A binder has to make up for the water it strips from its target. At the site considered here, on ribonuclease P protein component 2 from Candidatus Woesearchaeota, nonpolar helix side chains lie among charged ones, so the chemical problem is to cover the former without stranding the latter. The binder is a nanobody, numbered sequentially along its chain rather than by an antibody scheme. All structures and outcomes are computational predictions, and nothing has been measured in an experiment.

Target sequence: MRVKPILPSLKEKKRYLAYEIIADKRIDAQSAEDVITKTSLDYLGALGYGEAGIQVLKETHDNNRGLIRVGHKHVDRLKAALIFITKIKNQNVIVRSLGVSGVIKKAKEKYLEAK

Starting nanobody: QVQLVEYGGGSVQAGGYLRLSCVASGSTSGIEAMGWYRQAPGKERELVASIIRDGATLYADSVKGRFTISRDNAKNTVYLQMNSLKPEDTAVYYCAAVDLGPYPRLYWGQGTQVTVSS

Here is the predicted structure of the unmutated complex.
């Protein structure tokens, strides 16, 4: 006899983490994606990276800010990985988290759009 | 300005343990993360463990299960408990702090030697 699967409400939910790259010169979207992805892989490991569902949303990157989609259980580990990125394209940087939202439109409005 | 001073380095036999501490002083209210890096001769400096203000921790794969990072916020001190030490853990260990105040900055300690003998 097969037990019914766990209800969909117990499955992993997605979050959108807004990042800012503090640097002297602008960092392009591809460079940001490359370093964030590599750093996430290095520190979460291949299995942890896959479980986290990390996806840098390159289309949202502008003026050194952008969004990362990540599973809700993995947000804190992603934050810890980002803050210790120290170089992108041989430029010293600091990467910080601006905030997290469950809805991409709200994340864009709150963290990425000029006031 | 933030100053970082490391304590607890030294020599130990393989299988032993050491506890490092790093005390942050000065204008520390903007510190968002602290961590430990290490650099062995001829190698690049690598992150060993970190802890952010929210309590999340991160470890290099080579030290998971053997090293534990913790923080005492009241003392602005971060600790690295290093158990089951191996000769390959021999390195200079550096404390680092990320300040996200009005002028974001990365601070480094001067480093403390850890030597693990066979």
């Amino acid at each position: 006899m097969r037990v019914k699967p766990i209800l969909p409400s117990l499955k992993e939910k997605k979050r959108y983490l807004a990042y800012e790259i503090i640097a002297d010169k602008r960092i392009d979207a591809q460079s940001a994606e490359d370093v964030i992805t590599k750093t996430s892989l290095d520190y979460l490991g291949a299995l942890g990276y896959g479980e986290a569902g990390i996806q840098v949303l390159k289309e949202t990157h502008d003026n050194n800010r952008g969004l990362i989609r990540v599973g809700h259980k993995h947000v804190d580990r992603l934050k810890a990985a980002l803050i210790f990125i120290t170089k992108i394209k041989n430029q010293n940087v600091i990467v910080r988290s601006l905030g997290v939202s469950g809805v991409i439109k709200k994340a864009k409005e709150k963290y990425l759009e000029a006031k | 300005q933030v100053q970082l001073v490391e304590y607890g380095g030294g020599s130990v036999q393989a299988g032993g343990y050491l506890r490092l501490s790093c005390v942050a002083s000065g204008s520390t209210s903007g510190i968002e993360a602290m961590g430990w890096y290490r650099q062995a001769p001829g190698k690049e400096r690598e992150l060993v463990a970190s802890i952010i203000r929210d309590g999340a921790t991160l470890y290099a794969d080579s030290v998971k299960g053997r090293f534990t990072i913790s923080r005492d916020n009241a003392k602005n001190t971060v600790y690295l408990q290093m158990n089951s030490l191996k000769p390959e853990d021999t390195a200079v260990y550096y404390c680092a702090a990320v300040d996200l105040g009005p002028y974001p900055r990365l601070y480094w300690g001067q480093g403390t030697q850890v030597t693990v003998s066979s």

Each step mutates the nanobody of the best design so far, called the parent.

## Step 1

Four mutations come together: alanine 33 to glycine in CDR1, isoleucine 52 to leucine and threonine 57 to aspartate in CDR2, and leucine 106 to asparagine in CDR3. Ala33 rests on the target's Ile83 and Phe84, Ile52 on its Ala80 and Leu106 on its Thr86, while Thr57 has no steady contact.

The modelled interface improves, and this becomes the parent. Leu52 spans target Lys79, Ala80 and Ile83, whereas Gly33, Asp57 and Asn106 make only light contacts. Wider helix coverage may contribute, but no mutation can be credited alone.

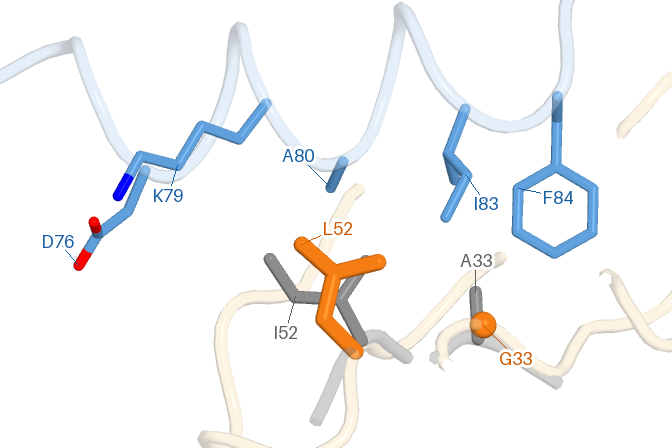
Isoleucine 52 to leucine and alanine 33 to glycine near target Ala80, Ile83 and Phe84, with old side chains gray, new ones orange and target residues blue. In every panel, a dashed line is a polar contact in that particular model; the text goes by what most predictions agree on, which may be fewer bonds.

## Step 2

Serine 50 goes to tyrosine and proline 104 to glutamine. Ser50, in CDR2, hydrogen-bonds to the backbone of target Ala80 and lies against Phe84; Pro104, in CDR3, meets target Ile22.

The predicted loss is large, and the model cannot place the nanobody reliably. Tyrosine may crowd the helix, or glutamine may loosen a loop that proline stiffens.

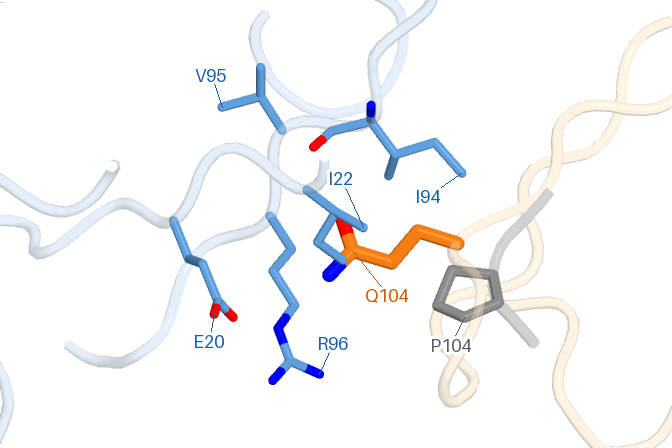
Proline 104 to glutamine on the parent's pose, with target Ile22, Ile94 and Arg96.

## Step 3

This step takes methionine 34 to tryptophan, glycine 35 to phenylalanine, leucine 58 to aspartate and alanine 96 to tyrosine. Leu58, in CDR2, lies across target Tyr43, Arg77, Ala80 and Ala81; the others graze target Phe84.

The variant is far inferior by the score, with no dependable binding arrangement. Added rings near Phe84 and a charge in place of leucine are both plausible causes.

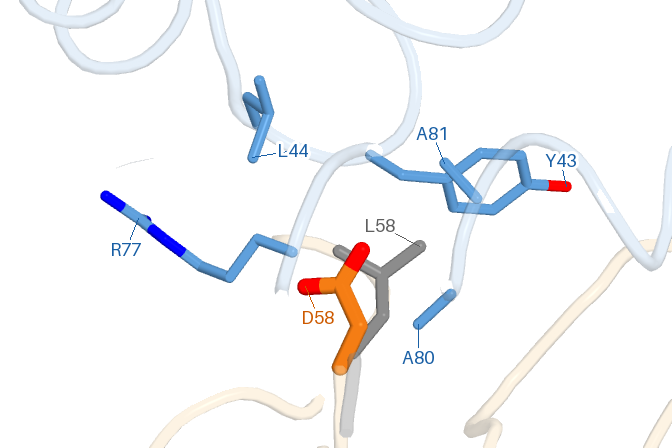
Leucine 58 to aspartate on the parent's pose, with target Tyr43, Arg77, Ala80 and Ala81.

## Step 4

The only mutation is alanine 96 to glutamate, at the base of CDR3, where the methyl group just reaches target Phe84.

It is expected to hurt. Glu96 makes fuller contact with Phe84, but a carboxylate beside that ring probably loses water without finding a polar partner.

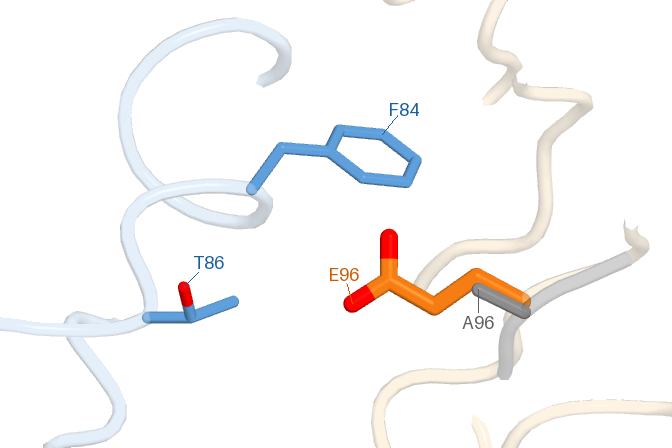
Alanine 96 to glutamate beside target Phe84 and Thr86.

## Step 5

Glycine 33 to tyrosine is paired with tyrosine 59 to glutamate. Gly33 brushes target Ile83 and Phe84, and Tyr59, in CDR2, brushes target Tyr43.

The modelled interface deteriorates. The nanobody sits differently, with Tyr33 against target Ala80 and Phe84 and Glu59 just reaching the target's Leu47. The shift suggests that the original arrangement may lack room for a ring at 33.

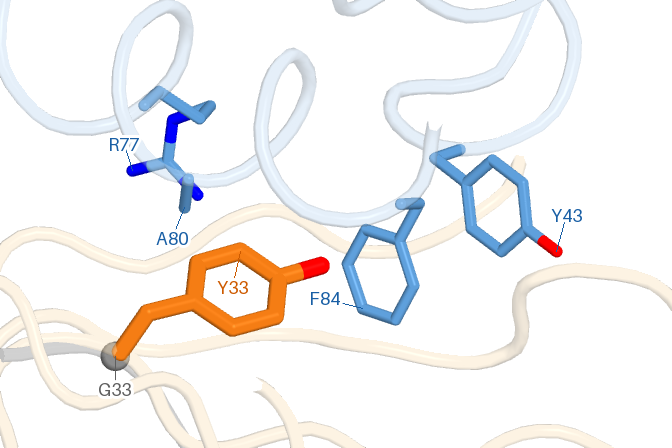
Glycine 33 to tyrosine, with the parent laid onto the variant's pose, near target Tyr43, Ala80 and Phe84.

## Step 6

The mutations are glycine 35 to leucine, aspartate 57 to glutamate, leucine 100 to serine and proline 104 to tryptophan. Gly35 skims target Phe84, and Asp57 skims Arg77 and Ala80. In CDR3, Leu100 leans on target Arg96 and Pro104 on Ile22.

A large predicted loss follows, leaving the complex poorly defined. Bulk at 35 or 104 could obstruct the fit, and serine gives up nonpolar surface.

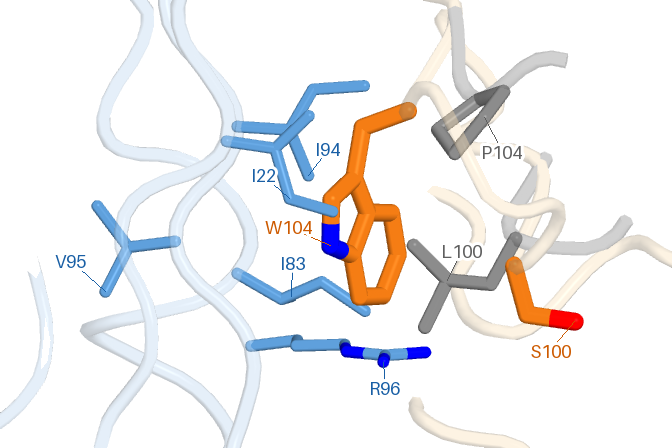
Proline 104 to tryptophan and leucine 100 to serine on the parent's pose, with target Ile22 and Arg96.

## Step 7

Here tyrosine 59 goes to proline, alanine 96 to threonine, valine 98 to serine and leucine 100 to phenylalanine. Val98, in CDR3, covers target Ile83, Phe84 and Ile94, and Leu100 meets Arg96. Tyr59 and Ala96 lightly touch target Tyr43 and Phe84, respectively.

The result is inferior by the score. Pro59, Thr96 and Phe100 keep the same partners, but Ser98 only grazes target Ile83, and the binder's Glu32 loses its packing there. Reduced nonpolar cover is a likely contributor.

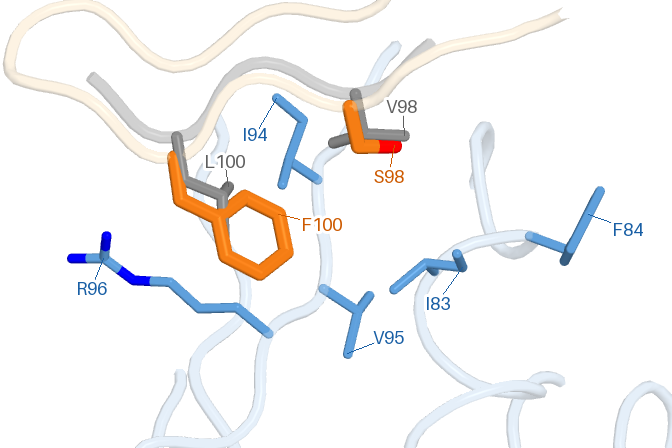
Leucine 100 to phenylalanine and valine 98 to serine near target Ile83, Phe84 and Arg96.

## Step 8

Glycine 33 to phenylalanine accompanies leucine 58 to lysine. Gly33 lies at the edge of target Ile83 and Phe84, while Leu58 covers Tyr43, Arg77, Ala80 and Ala81.

The pair is expected to hurt badly, and no credible complex emerges. Crowding at 33 or a charge at 58 could be responsible.

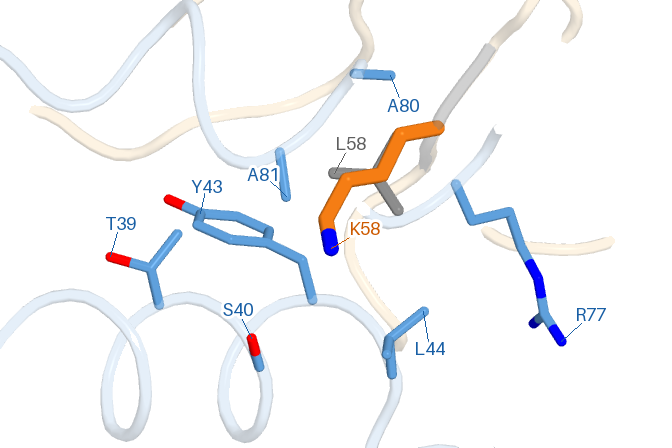
Leucine 58 to lysine on the parent's pose, with target Tyr43, Arg77, Ala80 and Ala81.

## Step 9

Glycine 33, aspartate 57 and leucine 100 each go to threonine, and proline 104 to isoleucine. Gly33 and Asp57 skirt the target helix; Leu100 and Pro104 rest on the strand residues Arg96 and Ile22.

The modelled interface deteriorates sharply, and the nanobody's placement becomes uncertain. Every replacement branches next to the backbone, which might distort the loops.

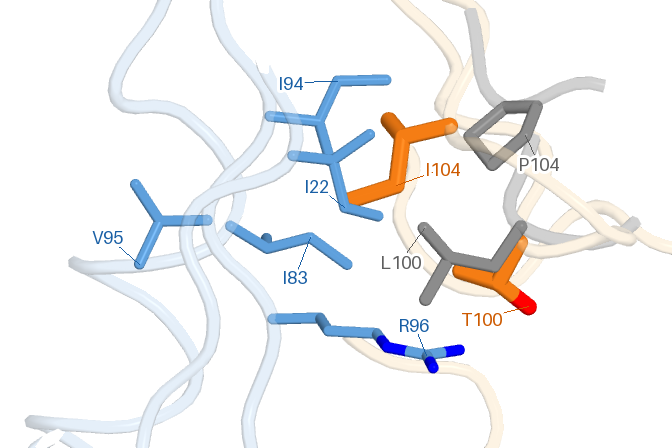
Proline 104 to isoleucine and leucine 100 to threonine on the parent's pose, with target Ile22 and Arg96.

## Step 10

A single mutation takes alanine 56 to valine in CDR2, where the alanine sits against target Asp76.

This is a predicted gain and gives the next parent. Val56 only brushes target Asp76 and Ala80, while the binder's Leu52 loses its packing on Lys79 and Leu58 its packing on Tyr43. These contacts do not explain the gain.

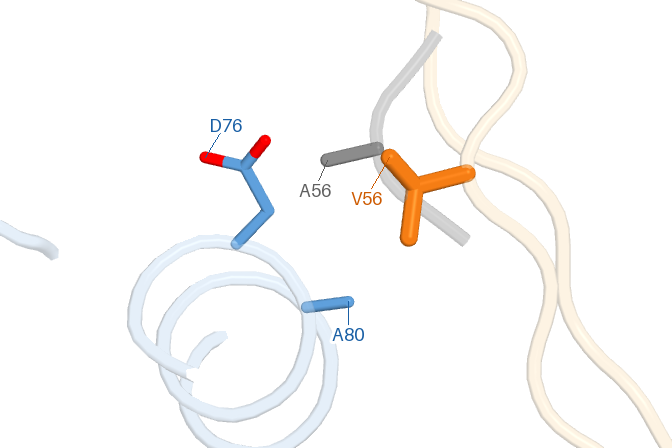
Alanine 56 to valine beside target Asp76 and Ala80.

## Step 11

Leucine 58 to lysine is now tried alone. The leucine rests on target Arg77, Ala80 and Ala81.

By the score it is far inferior, with no trustworthy pose, so this mutation suffices for a large loss. Lysine probably brings an unpaired charge onto the alanines and repels Arg77. Aspartate also appeared here in a losing variant, consistent with a need for nonpolar character.

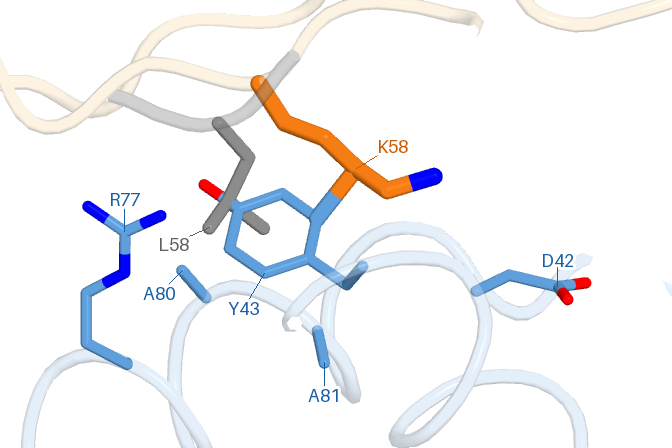
Leucine 58 to lysine near target Arg77, Ala80 and Ala81.

## Step 12

Asparagine 106 to leucine restores the starting residue. Asn106 makes glancing contact with target Thr86, Val93 and Ile94.

The reversal is expected to hurt, although Leu106 settles against Thr86. A compact amide may suit the polar groups along this target loop better than a hydrocarbon does.

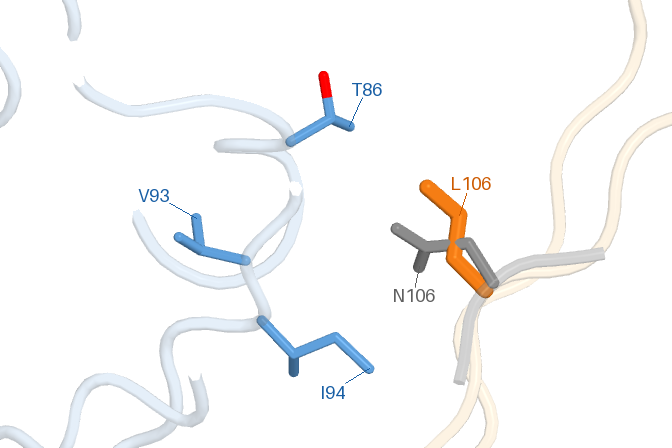
Asparagine 106 to leucine near target Thr86, Val93 and Ile94.

## Step 13

The set is leucine 52 to glycine, valine 56 to asparagine, tyrosine 59 to tryptophan and aspartate 99 to glutamate. Leu52 covers target Ala80, Ile83 and Phe84. The others make slight contacts with the target: Val56 with Asp76 and Ala80, Tyr59 with Tyr43, and Asp99 with Ile94.

The predicted loss is severe, and the model finds no convincing fit. Removing the side chain at 52 plausibly leaves a hole over the helix, though it is not tested alone.

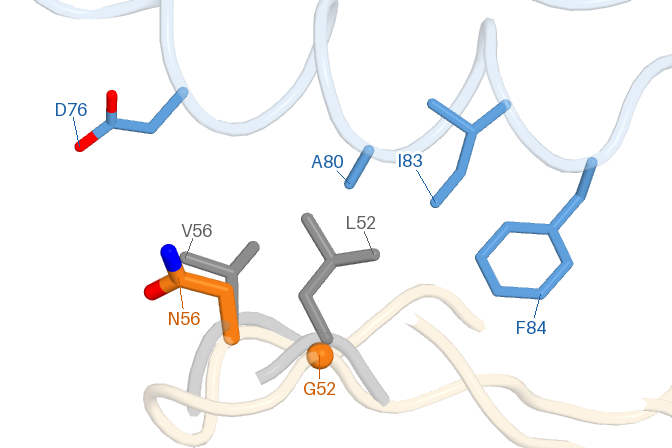
Leucine 52 to glycine and valine 56 to asparagine on the parent's pose, with target Asp76, Ala80, Ile83 and Phe84.

## Step 14

Glutamate 32 goes to valine and serine 50 to leucine. Glu32, in CDR1, lies on target Ile83, and Ser50 on Phe84.

The modelled interface deteriorates greatly, with no reliable orientation. Although both replacements are more nonpolar, leucine may be too large for the space beside Phe84.

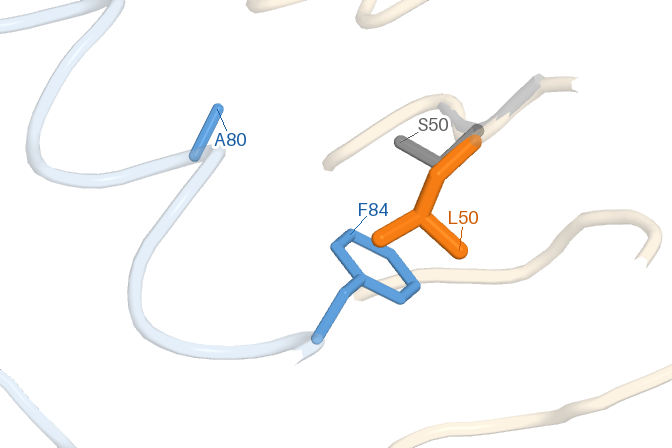
Serine 50 to leucine on the parent's pose, with target Ala80 and Phe84.

## Step 15

Tyrosine 59 to phenylalanine comes with asparagine 106 to glutamate. Tyr59 grazes target Tyr43, and Asn106 grazes Thr86, Val93 and Ile94.

The outcome is a predicted loss. Phe59 keeps its light contact, Glu106 presses on target Thr86 and Ile94, and the binder's Leu58 regains Tyr43. The cost of partly burying a carboxylate may outweigh the added contact.

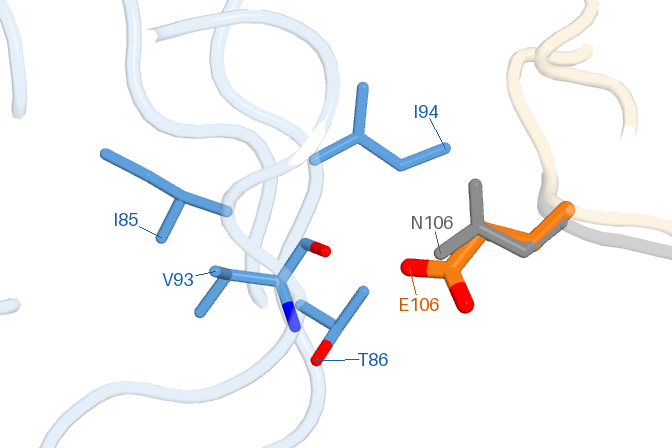
Asparagine 106 to glutamate near target Thr86, Val93 and Ile94.

## Step 16

This step combines serine 50 to methionine, valine 56 to tyrosine, leucine 58 to tyrosine and aspartate 99 to valine. Ser50 meets target Phe84, and Leu58 meets Arg77, Ala80 and Ala81. Val56 brushes target Asp76 and Ala80, and Asp99 brushes Ile94.

The combination is expected to hurt greatly, and its docking is unresolved. The enlarged CDR2 side chains may hold the helix too far away.

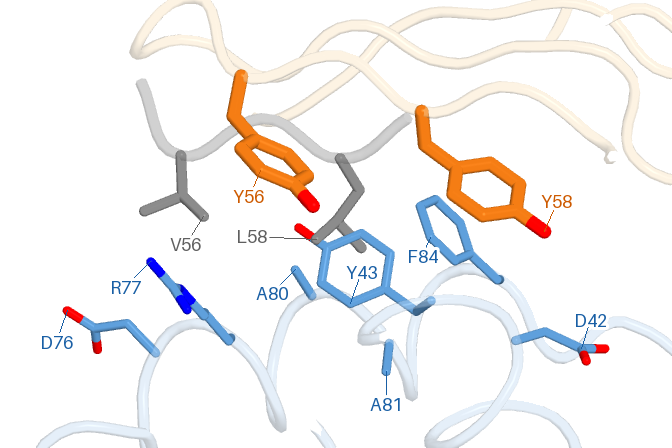
Leucine 58 and valine 56, each to tyrosine, on the parent's pose, with target Tyr43, Asp76, Arg77 and Ala80.

## Step 17

Aspartate 57 goes to glutamate and arginine 105, in CDR3, to histidine. Asp57 just reaches target Arg77, and Arg105 just reaches Ile94.

The variant is superior by the score and becomes the parent. Both new residues keep those faint contacts. Elsewhere, the binder's Ser50 hydrogen-bonds to target Tyr43, Leu58 returns to that ring and Pro104 gains Ile94. The benefit seems indirect and cannot be assigned to either mutation.

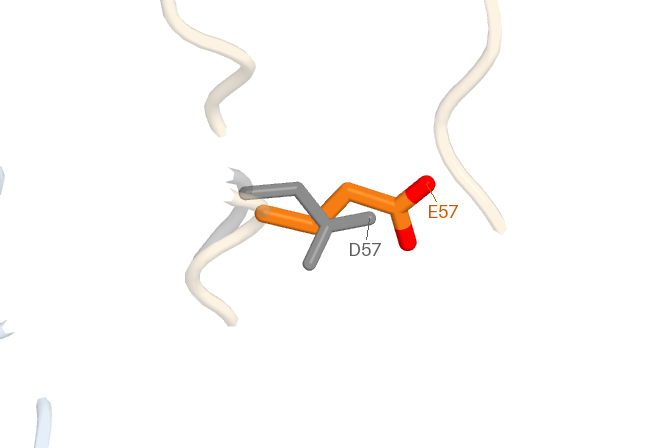
Aspartate 57 to glutamate, with no target residue close enough to be drawn.

## Step 18

The mutations are glycine 33 to alanine, leucine 52 to isoleucine, glutamate 57 to threonine and asparagine 106 to glutamate. Gly33 skims target Ile83 and Phe84, Leu52 covers both and Ala80, and Glu57 skims Arg77. Asn106 now hydrogen-bonds to the backbone of target Val93 and rests on Ile94.

A large predicted loss results, with no well-defined complex. Ala33, Ile52 and Thr57 were all present at the start, which casts suspicion on Glu106, unable to donate a hydrogen bond as the amide can.

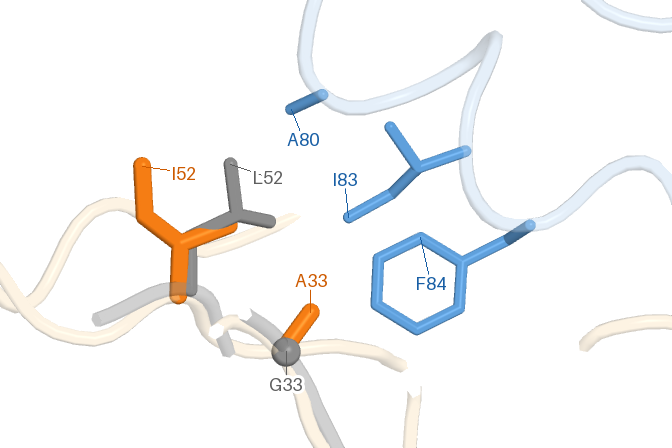
Leucine 52 to isoleucine and glycine 33 to alanine on the parent's pose, with target Ala80, Ile83 and Phe84.

## Step 19

Leucine 52 to isoleucine is paired with valine 98 to methionine. Both old residues lie on target Ile83 and Phe84, and Leu52 also on Ala80.

The modelled interface improves, and both mutations are kept. Ile52 and Met98 hold the same partners, perhaps with a closer fit. The binder's Leu47 gains a backbone hydrogen bond to target Tyr43, and Val56 settles onto Arg77 and Ala80. Meanwhile Ser50 and Asn106 lose their hydrogen bonds and Leu58 leaves Arg77, so those contacts appear dispensable.

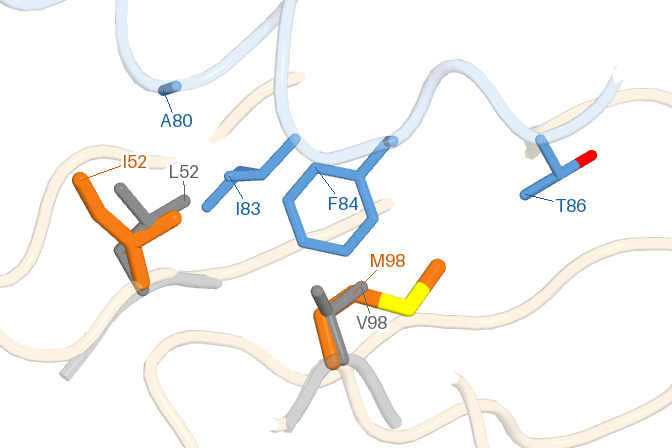
Leucine 52 to isoleucine and valine 98 to methionine near target Ala80, Ile83 and Phe84.

## What the target wants

The step 19 design is the best overall, far superior to the start by the score and with a confidently modelled interface. It carries Gly33, Val56, Glu57, Met98, His105 and Asn106, with position 52 back at isoleucine.

Final nanobody: QVQLVEYGGGSVQAGGYLRLSCVASGSTSGIEGMGWYRQAPGKERELVASIIRDGVELYADSVKGRFTISRDNAKNTVYLQMNSLKPEDTAVYYCAAMDLGPYPHNYWGQGTQVTVSS

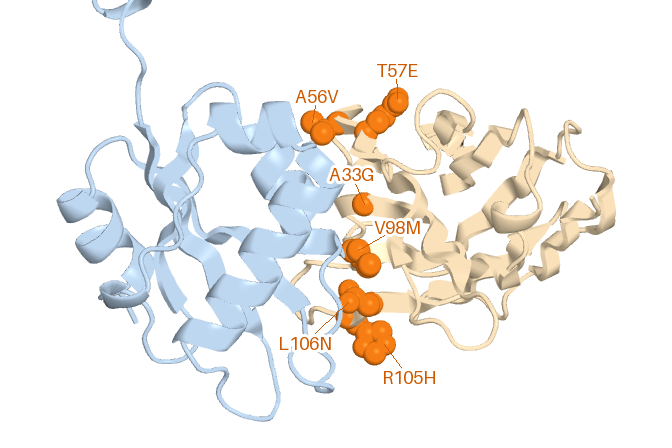
The final complex, with the target pale blue, the binder pale orange and side chains that differ from the start as orange spheres.

The predictions favor medium-sized nonpolar side chains over the target's Ala80, Ala81, Ile83 and Phe84, supplied by the binder's Ile52, Leu58 and Met98, with Val56 at the edge. Framework Tyr37 and Leu47 also enclose Phe84 and hydrogen-bond to the target's Phe84 backbone and Tyr43, respectively. In CDR3, Leu100 and Pro104 cover target Arg96, Ile22 and Ile94. Neutral, polar asparagine is preferred to leucine at binder position 106, and Glu57 forms a backbone hydrogen bond with target Arg77.

The predictions also favor keeping binder positions 33, 35 and 50 small, although that evidence comes from combined mutations. The clearest things to avoid are lysine at 58 and glutamate at 96, where added charge meets nonpolar target surface. Extra contact alone is a poor guide, since at 96 and 106 it comes with a predicted loss.